# Fitting a minibinder to a strand edge and a helix on a DUF4262 protein

An exposed β-strand offers backbone hydrogen bonds to any partner that can line up beside it, but the partner's side chains must then suit everything nearby. On our target, a DUF4262 domain-containing protein from Actinomycetes, that means greasy patches, histidines and acidic groups that are costly to pull out of water.

Here we compare mutants of an 84-residue minibinder at this site. Every structure and binding effect is computed, and none is measured.

Target sequence: MCWQCDHPGATRQDYLDELRGLVMKNGWAVQYVEADPPFAYTVGLSGAGLPELLITGLPPARSMLLLNEMAHYMVHEVEPAPGDTMTFPDGSGAEFVEVTHPDVHMGWAVAFRSGPIRGLQIAWRDERGHSPWCPDFNSGGRRQPVLGTRGPVDT

Starting binder: GKLRFSVNFDGRRLNFEVDVDVEGHIDRDYERRRTLLVTVNGKRLRVEITIRREKEQPYRFFVTVRIRDGERWEIYPLPVYLRR

The two are predicted to dock like this:
Amino acid sequence: MCWQCDHPGATRQDYLDELRGLVMKNGWAVQYVEADPPFAYTVGLSGAGLPELLITGLPPARSMLLLNEMAHYMVHEVEPAPGDTMTFPDGSGAEFVEVTHPDVHMGWAVAFRSGPIRGLQIAWRDERGHSPWCPDFNSGGRRQPVLGTRGPVDT
Amino acid sequence: GKLRFSVNFDGRRLNFEVDVDVEGHIDRDYERRRTLLVTVNGKRLRVEITIRREKEQPYRFFVTVRIRDGERWEIYPLPVYLRR
């Protein structure tokens, strides 16, 4: 359920004001998009000189969890580069991919920033450890669009 | 006290042990960074370990292990608890 759906009659500026409040309070906000497949991204990290984070193909709770954990990591530790990987404590993993056209996908982050943004996708691995570019990802069935080109890898 | 933790990298379990001075830091935030060279399957790899603790949770450490493999990092965030 989107904020604007719960606030009929609210203007674009009203939502941007909501986002400003969330970013001031928490450092960033998370926008979830009910598309097919769905995706989510952060708003406000650009103000700290960091890329906005993006994740595709997951339901809201999992998307929020991963985006928040990674945003916290970037703010407090270090920004991962495209091609870096992460293994979370629960054993799940991801590879980071630079988003090619961040302005096309992360509309509220662009509107909030009033300037260019960078995007970094969390390309999550399935339960068997397959990345979305692997033919066996989700046993061949589930979709995770990758919105950029993978970074340097040593094959 | 001592923190002990491990990661699985390239099919091998890497075990680490780091001394931490809890008594000198119990009333403030703690952060320590270490760099190691580790040999895994014949390769010498750079390993960076960051250890953090907030004063509000004096026995819980947040440990991040980063392993440089070629031009990329493999990152392992781990919660670690000090035991006495």

At the start, binder Trp73 and Ile75, on strand 6, pair with the backbone of target Thr85 and Thr87, while binder strands 4 and 5 face a target helix and the loop after it. Each mutant is made from the working design, the best binder so far, and judged against it.

## Phe62→Arg

Binder Phe62, on strand 5, has no lasting contact with the target. What would you expect arginine to do to binding?

Strengthen it, the prediction says, so Arg62 joins the working design. It hydrogen-bonds to target His72, suggesting that a long polar side chain suits this helix better than a phenyl ring.

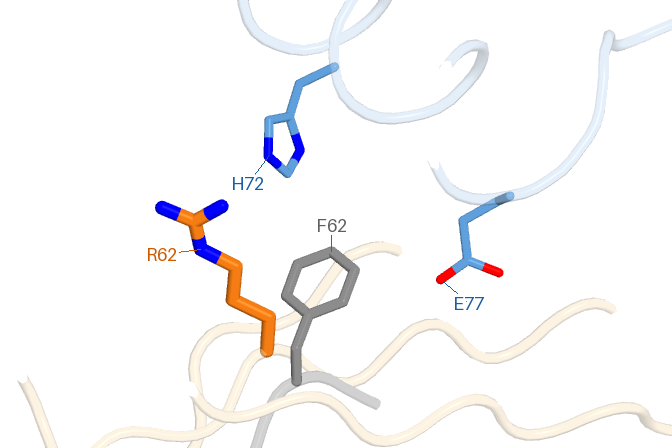
Phe62→Arg near target His72 and Glu77, with the old side chain gray, the new one orange and target residues blue. In every panel, a dashed line is a polar contact in that particular model; some don't hold up in repeat predictions, and the text doesn't count them.

## Pro77→Leu

Binder Pro77, on strand 6, rests against target Met86 and Phe88. Is leucine a favorable change?

Yes, the predicted gain is large, and Leu77 is kept. It retains those neighbors, reaches target Glu69, Tyr73 and Pro89, and pairs with the backbone of target Thr87. Leucine has the backbone NH that proline lacks, so it probably extends the strand pairing while filling a hydrophobic patch.

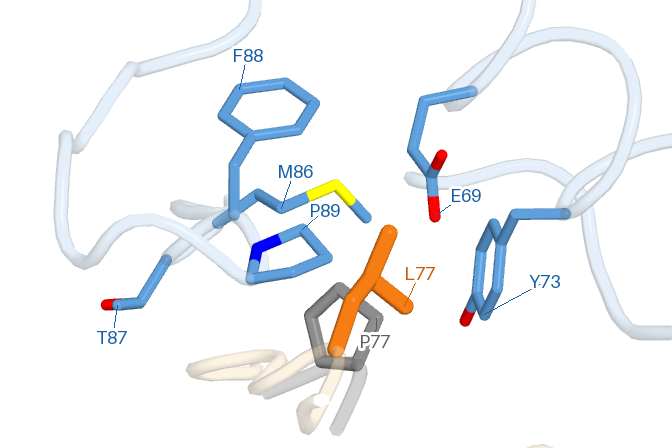
Pro77→Leu among target Glu69, Tyr73, Met86, Thr87, Phe88 and Pro89.

## Glu54→Arg/Glu71→Asn

In the binder's loops, Glu54 hydrogen-bonds to target His72, and Glu71 makes a backbone hydrogen bond to the similarly charged target Asp154. Should we worry about replacing both acids?

No, predicted binding hardly moves, and the working design stands. Arg54 loses hold of the target, while Asn71 keeps the backbone bond without the repulsion. These effects may be minor, or may cancel.

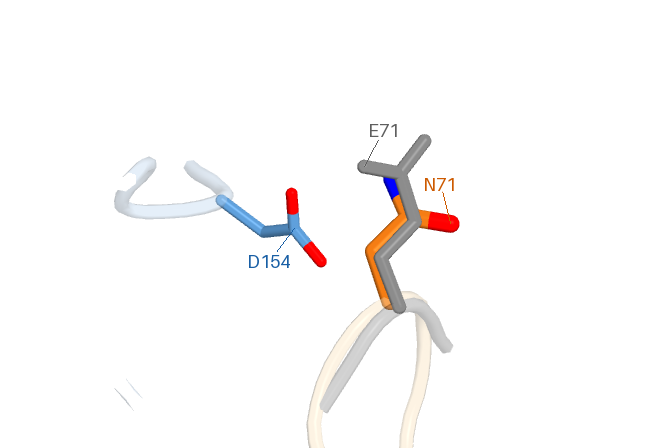
Glu71→Asn beside target Asp154.

## Arg72→Asn/Leu77→Pro

On binder strand 6, Arg72 touches target Gly83, while Leu77 covers the patch around target Met86 and pairs with target Thr87. What is the likely effect of changing both?

A large predicted loss, and the mutant is dropped. No reliable bound arrangement emerges. Proline would remove a backbone donor, though this pair alone cannot assign the blame.

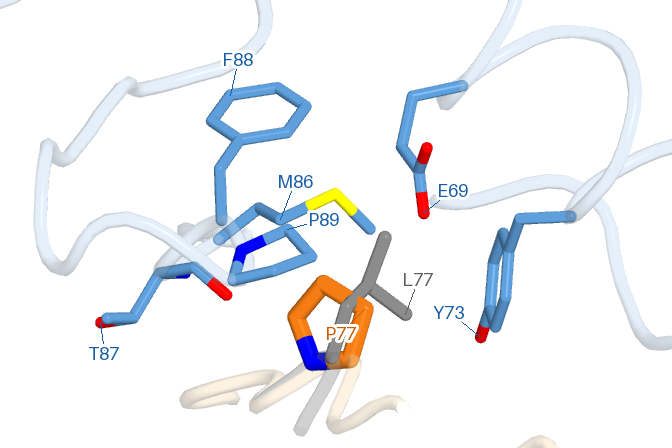
Leu77→Pro, laid onto the working design's pose, with target Glu69, Tyr73 and Met86 through Pro89.

## Arg62→Gln/Glu71→Asp

Binder Arg62 lies against target His72, and binder Glu71 has its backbone bond to target Asp154. If built, would a mutant with these shorter side chains beat the working design?

Probably not: they are predicted to be even, so nothing changes. Gln62 only grazes the histidine, and Asp71 meets target Thr155. In this pairing, at least, position 62 can do without a positive charge.

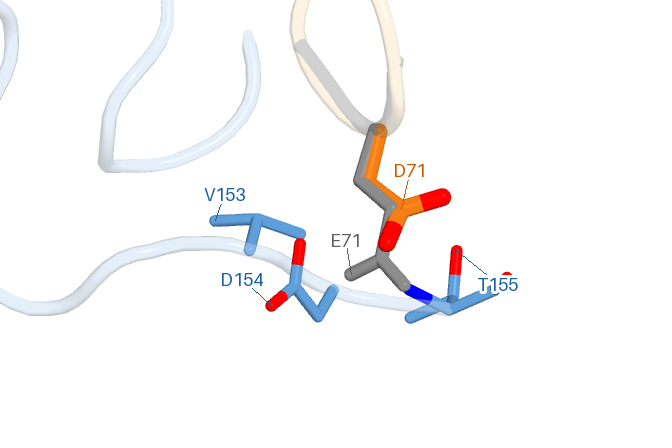
Glu71→Asp with target Val153, Asp154 and Thr155.

## Arg66→Met/Arg72→His

Binder Arg66, on strand 5, leans on target Val78, and binder Arg72 on target Gly83. Is binding preserved without these arginines?

No, it is predicted to fall, and both arginines stay. Met66 still touches the valine and binder His72 adds target Asp84, but binder Thr64 and Leu77 lose target Glu77 and Phe88, respectively. Giving up positive charge near an acidic surface may contribute.

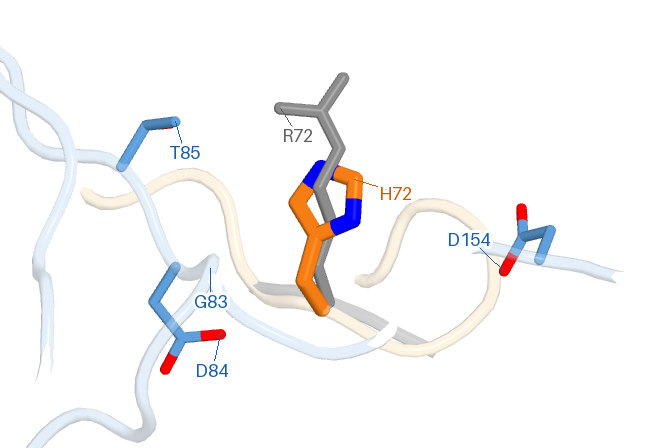
Arg72→His with target Gly83, Asp84, Thr85 and Asp154.

## Thr50→Glu

Binder Thr50, on strand 4, touches and hydrogen-bonds to target Glu77. What should glutamate do here, if anything?

It is predicted to weaken binding, so Thr50 remains. Glu50 still touches the target glutamate, but like charges now meet where there was a hydrogen bond. That repulsion is the likely cause, and contacts with target His72, Tyr73 and Phe88 also slip.

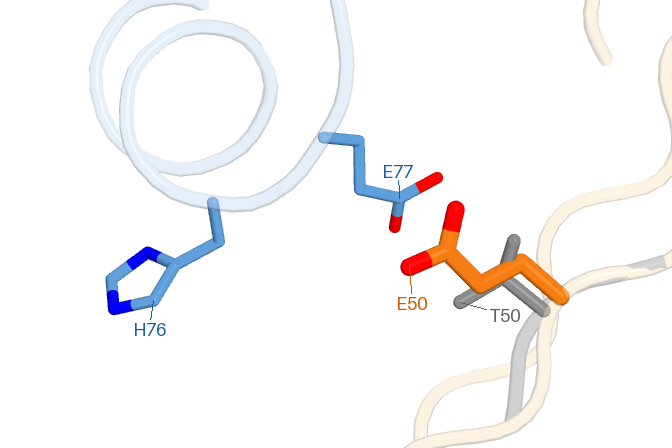
Thr50→Glu beside target His76 and Glu77.

## Leu77→Gly

Binder Leu77 nestles among target Glu69, Tyr73, Met86, Phe88 and Pro89. Would glycine be favorable in its place?

No, it is computed to be strongly unfavorable, and leucine stays. The mutant finds no convincing fit on the target. Glycine has a backbone NH, so that donor alone seems insufficient: side-chain bulk, and perhaps a stiffer strand, probably matter too.

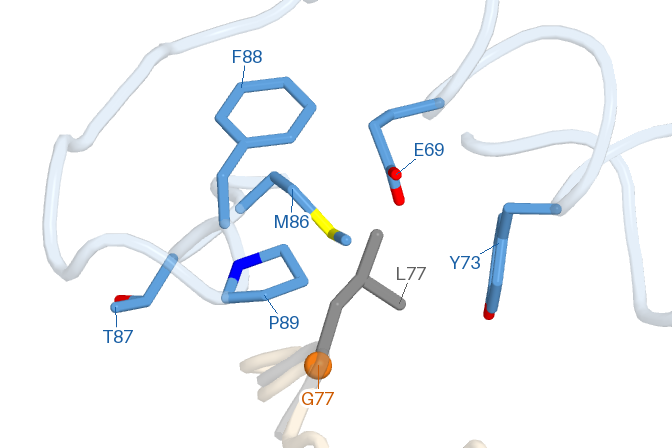
Leu77→Gly with target Glu69, Tyr73 and Met86 through Pro89.

## Arg72→Asn

Binder Arg72, which touches target Gly83, now changes alone. Is there reason to fear for binding?

No, the prediction is about level, and the working design holds. Asn72 keeps that contact and hydrogen-bonds to target Asp84. This tolerance points to proline as the main trouble in Arg72→Asn/Leu77→Pro.

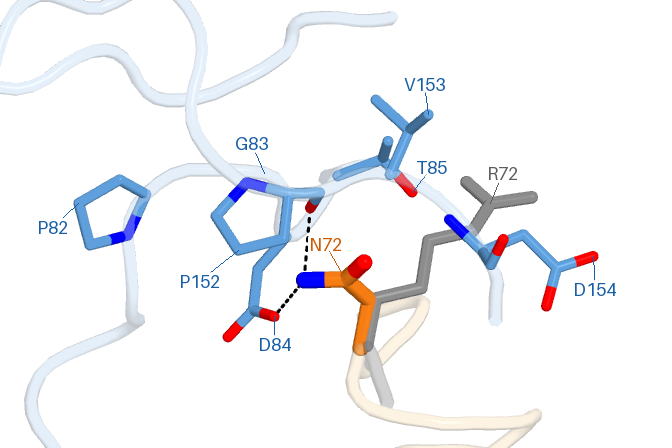
Arg72→Asn with target Pro82 through Thr85 and Pro152 through Asp154.

## Glu54→Leu

Binder Glu54 hydrogen-bonds from its loop to target His72. What is a nonpolar replacement likely to do?

No real change is predicted, so it is not adopted. Leu54 settles against target His76, and binder Arg62 gains a salt bridge to target Glu69, which may make up for the lost bond.

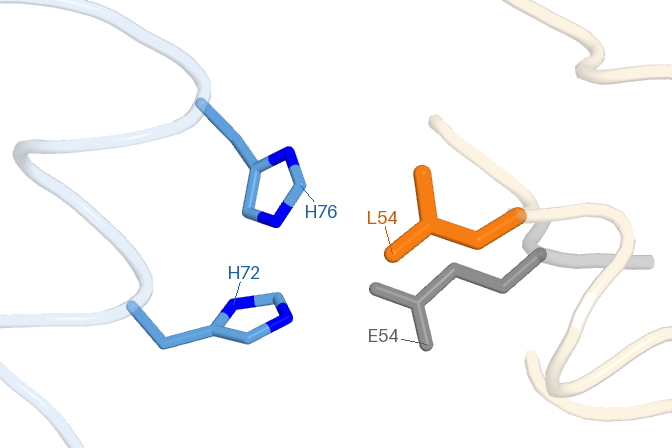
Glu54→Leu near target His72 and His76.

## Leu45→His/Glu54→Lys

Binder Leu45, on strand 4, has no regular target partner, while binder Glu54 bonds to target His72. Would this mutant outdo the working design?

Probably not, as the two are computed to tie, and we keep what we have. Neither new side chain engages the target consistently. The hydrogen bond from position 54 again looks dispensable.

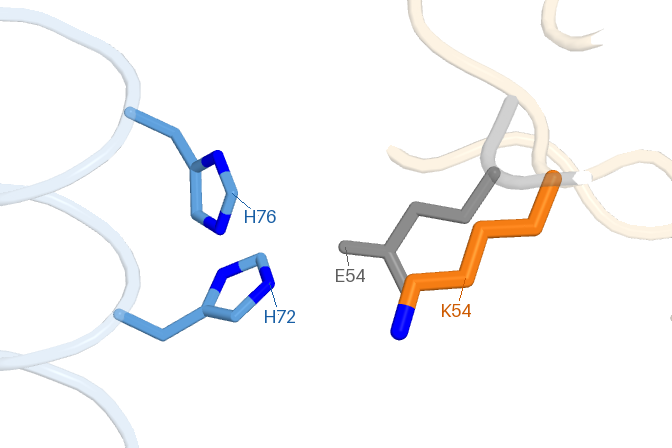
Glu54→Lys near target His72 and His76.

## Arg52→Thr/Tyr76→Glu

Binder Arg52, on strand 4, lies against target His76, and binder Tyr76, on strand 6, covers target Thr87. Does binding survive their replacement?

No, it drops sharply in the prediction, and the pair is discarded. There is no trustworthy complex to inspect. Lost packing and a more negative binder are both plausible causes, and the two substitutions cannot be separated.

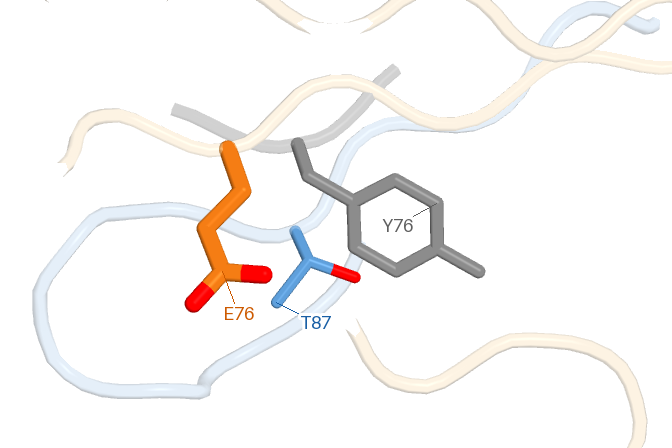
Tyr76→Glu, laid onto the working design's pose, beside target Thr87.

## Arg66→Phe/Gly70→Tyr

Binder Arg66 contacts target Val78, and binder Gly70, in a loop, just brushes target Asp154. What would you expect from aromatic rings at both positions?

Much weaker binding is predicted, so neither is kept. The binder's placement becomes too uncertain to read contacts. Phenylalanine may fit poorly, or the loop may need glycine's flexibility.

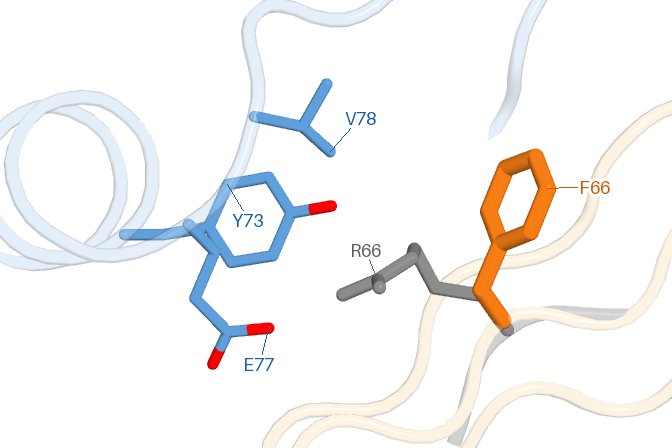
Arg66→Phe, laid onto the working design's pose, with target Tyr73, Glu77 and Val78.

## Leu45→His/Pro79→Ile

Binder Leu45 makes no sustained target contact, and binder Pro79, on strand 6, only skims target Pro89. Is this combination favorable?

Yes, predicted binding improves, and both substitutions enter the working design. Ile79 sits against target Pro89, while binder Arg62 bonds to both target Glu69 and His72. His45 stays out of the interface, making the hydrophobic, strand-friendly isoleucine a plausible explanation, though no mutant tests it alone.

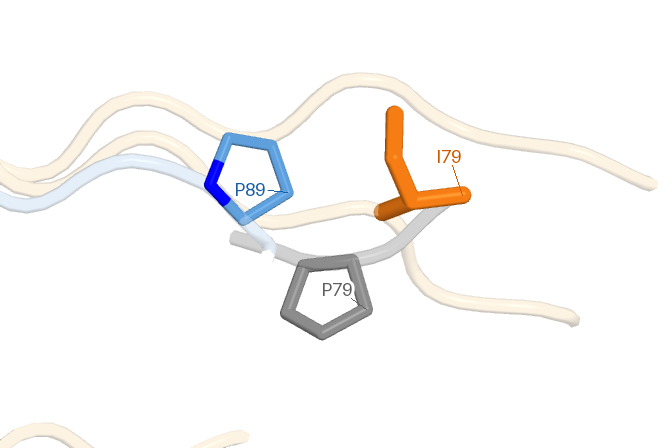
Pro79→Ile beside target Pro89.

## Glu74→Lys

Binder Glu74, on strand 6, makes glancing contact with target Thr85. Should reversing its charge worry us?

No, modeled binding is left much as it was, and Glu74 stays. Lysine touches the threonine just as lightly, so the charge here probably matters little.

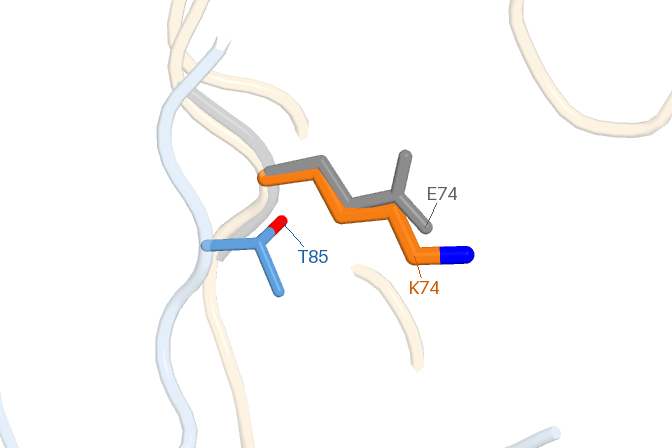
Glu74→Lys beside target Thr85.

## Arg62→His/Arg66→Lys

Binder Arg62 forms a salt bridge with target Glu69 and a hydrogen bond with target His72. Binder Arg66 hydrogen-bonds to target Tyr73 and rests on target Val78. What is the likely result of replacing both?

A predicted loss, so the arginines remain. His62 scarcely reaches target His72, and Lys66 only grazes target Tyr73. The replacements probably lack arginine's combination of reach and hydrogen bonding, though either could account for the decline.

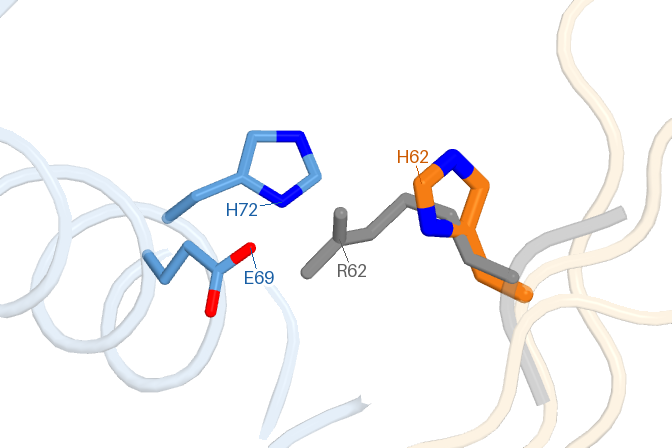
Arg62→His with target Glu69 and His72.

## Glu71→Tyr/Leu77→Tyr

Binder Glu71 now only brushes target Asp154, while binder Leu77 contacts target Tyr73, Met86, Phe88 and Pro89. If built, would the double tyrosine come out ahead?

Probably not: the prediction is a draw, and the working design is unchanged. Tyr71 meets target Pro152 and Val153. Tyr77 keeps the backbone bond to target Thr87 and touches target Glu69, Met86 and Pro89, suggesting that another bulky residue can serve here, at least in this pairing.

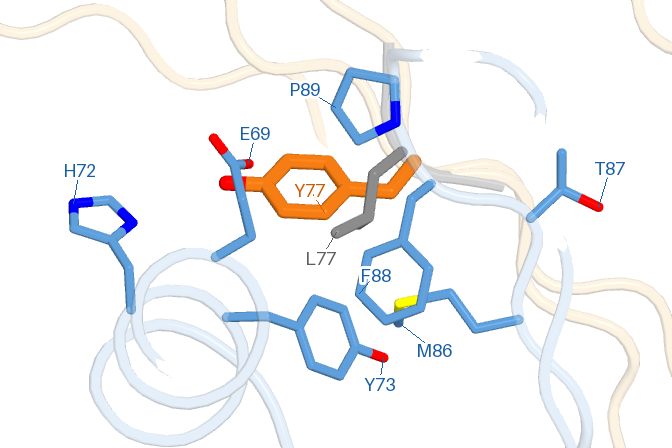
Leu77→Tyr among target Glu69, His72, Tyr73 and Met86 through Pro89.

## Arg66→Leu/Glu74→Gly

Binder Arg66 engages target Tyr73 and Val78, while binder Glu74 lightly touches target Thr85. Is binding preserved in this mutant?

No, it is predicted to fall steeply, and the mutant is set aside. Leu66 loses the hydrogen bond and the valine contact, and binder Thr50 lets go of target Glu77. Gly74 remains marginal to the interface but may loosen the pairing strand, so both substitutions could contribute.

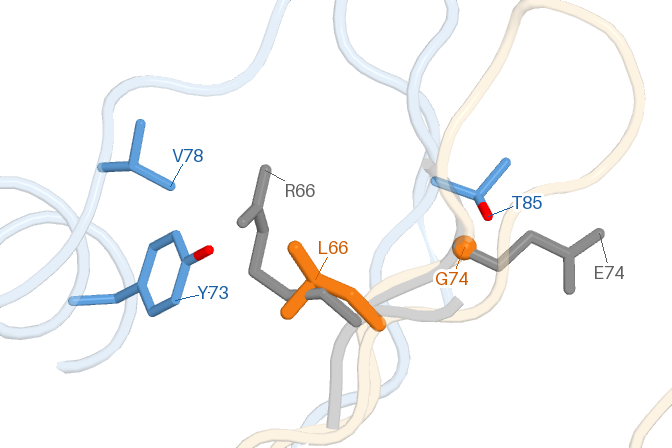
Arg66→Leu/Glu74→Gly with target Tyr73, Val78 and Thr85.

## What this target wants from a binder

The best design overall carries Leu45→His/Phe62→Arg/Pro77→Leu/Pro79→Ile. It is predicted to bind far better than the start, with a confidently modeled interface.

Final binder: GKLRFSVNFDGRRLNFEVDVDVEGHIDRDYERRRTLLVTVNGKRHRVEITIRREKEQPYRFRVTVRIRDGERWEIYLLIVYLRR

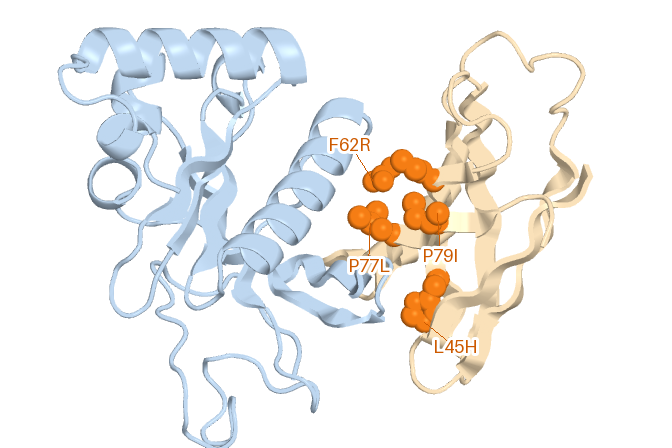
The final complex, with the target pale blue, the binder pale orange and side chains that differ from the start as orange spheres.

The predictions favor a binder strand that pairs with target Thr85 and Thr87 through binder positions 73, 75 and 77. The clearest preference is at binder position 77, for a bulky, largely hydrophobic residue with a free backbone NH. On either side, binder Ile75 covers target Tyr73 and Met86, and binder Ile79 meets target Pro89.

Toward the target's helix and following loop, they favor polar partners: binder Thr50 and Thr64 for target Glu77, binder Arg62 for target Glu69 and His72, and binder Arg66 for target Tyr73 and Val78. Every mutant lacking Arg66 fares worse, although each carries another substitution. Binder Arg52 and Tyr76 also look worth keeping, with the caveat that they are only changed together. Binder positions 54, 71 and 72 are more forgiving, and 74 accepts either charge.

The predictions argue against proline or glycine at binder position 77, against an acid at binder position 50 facing target Glu77, and, more tentatively, against giving up the binder's Arg66.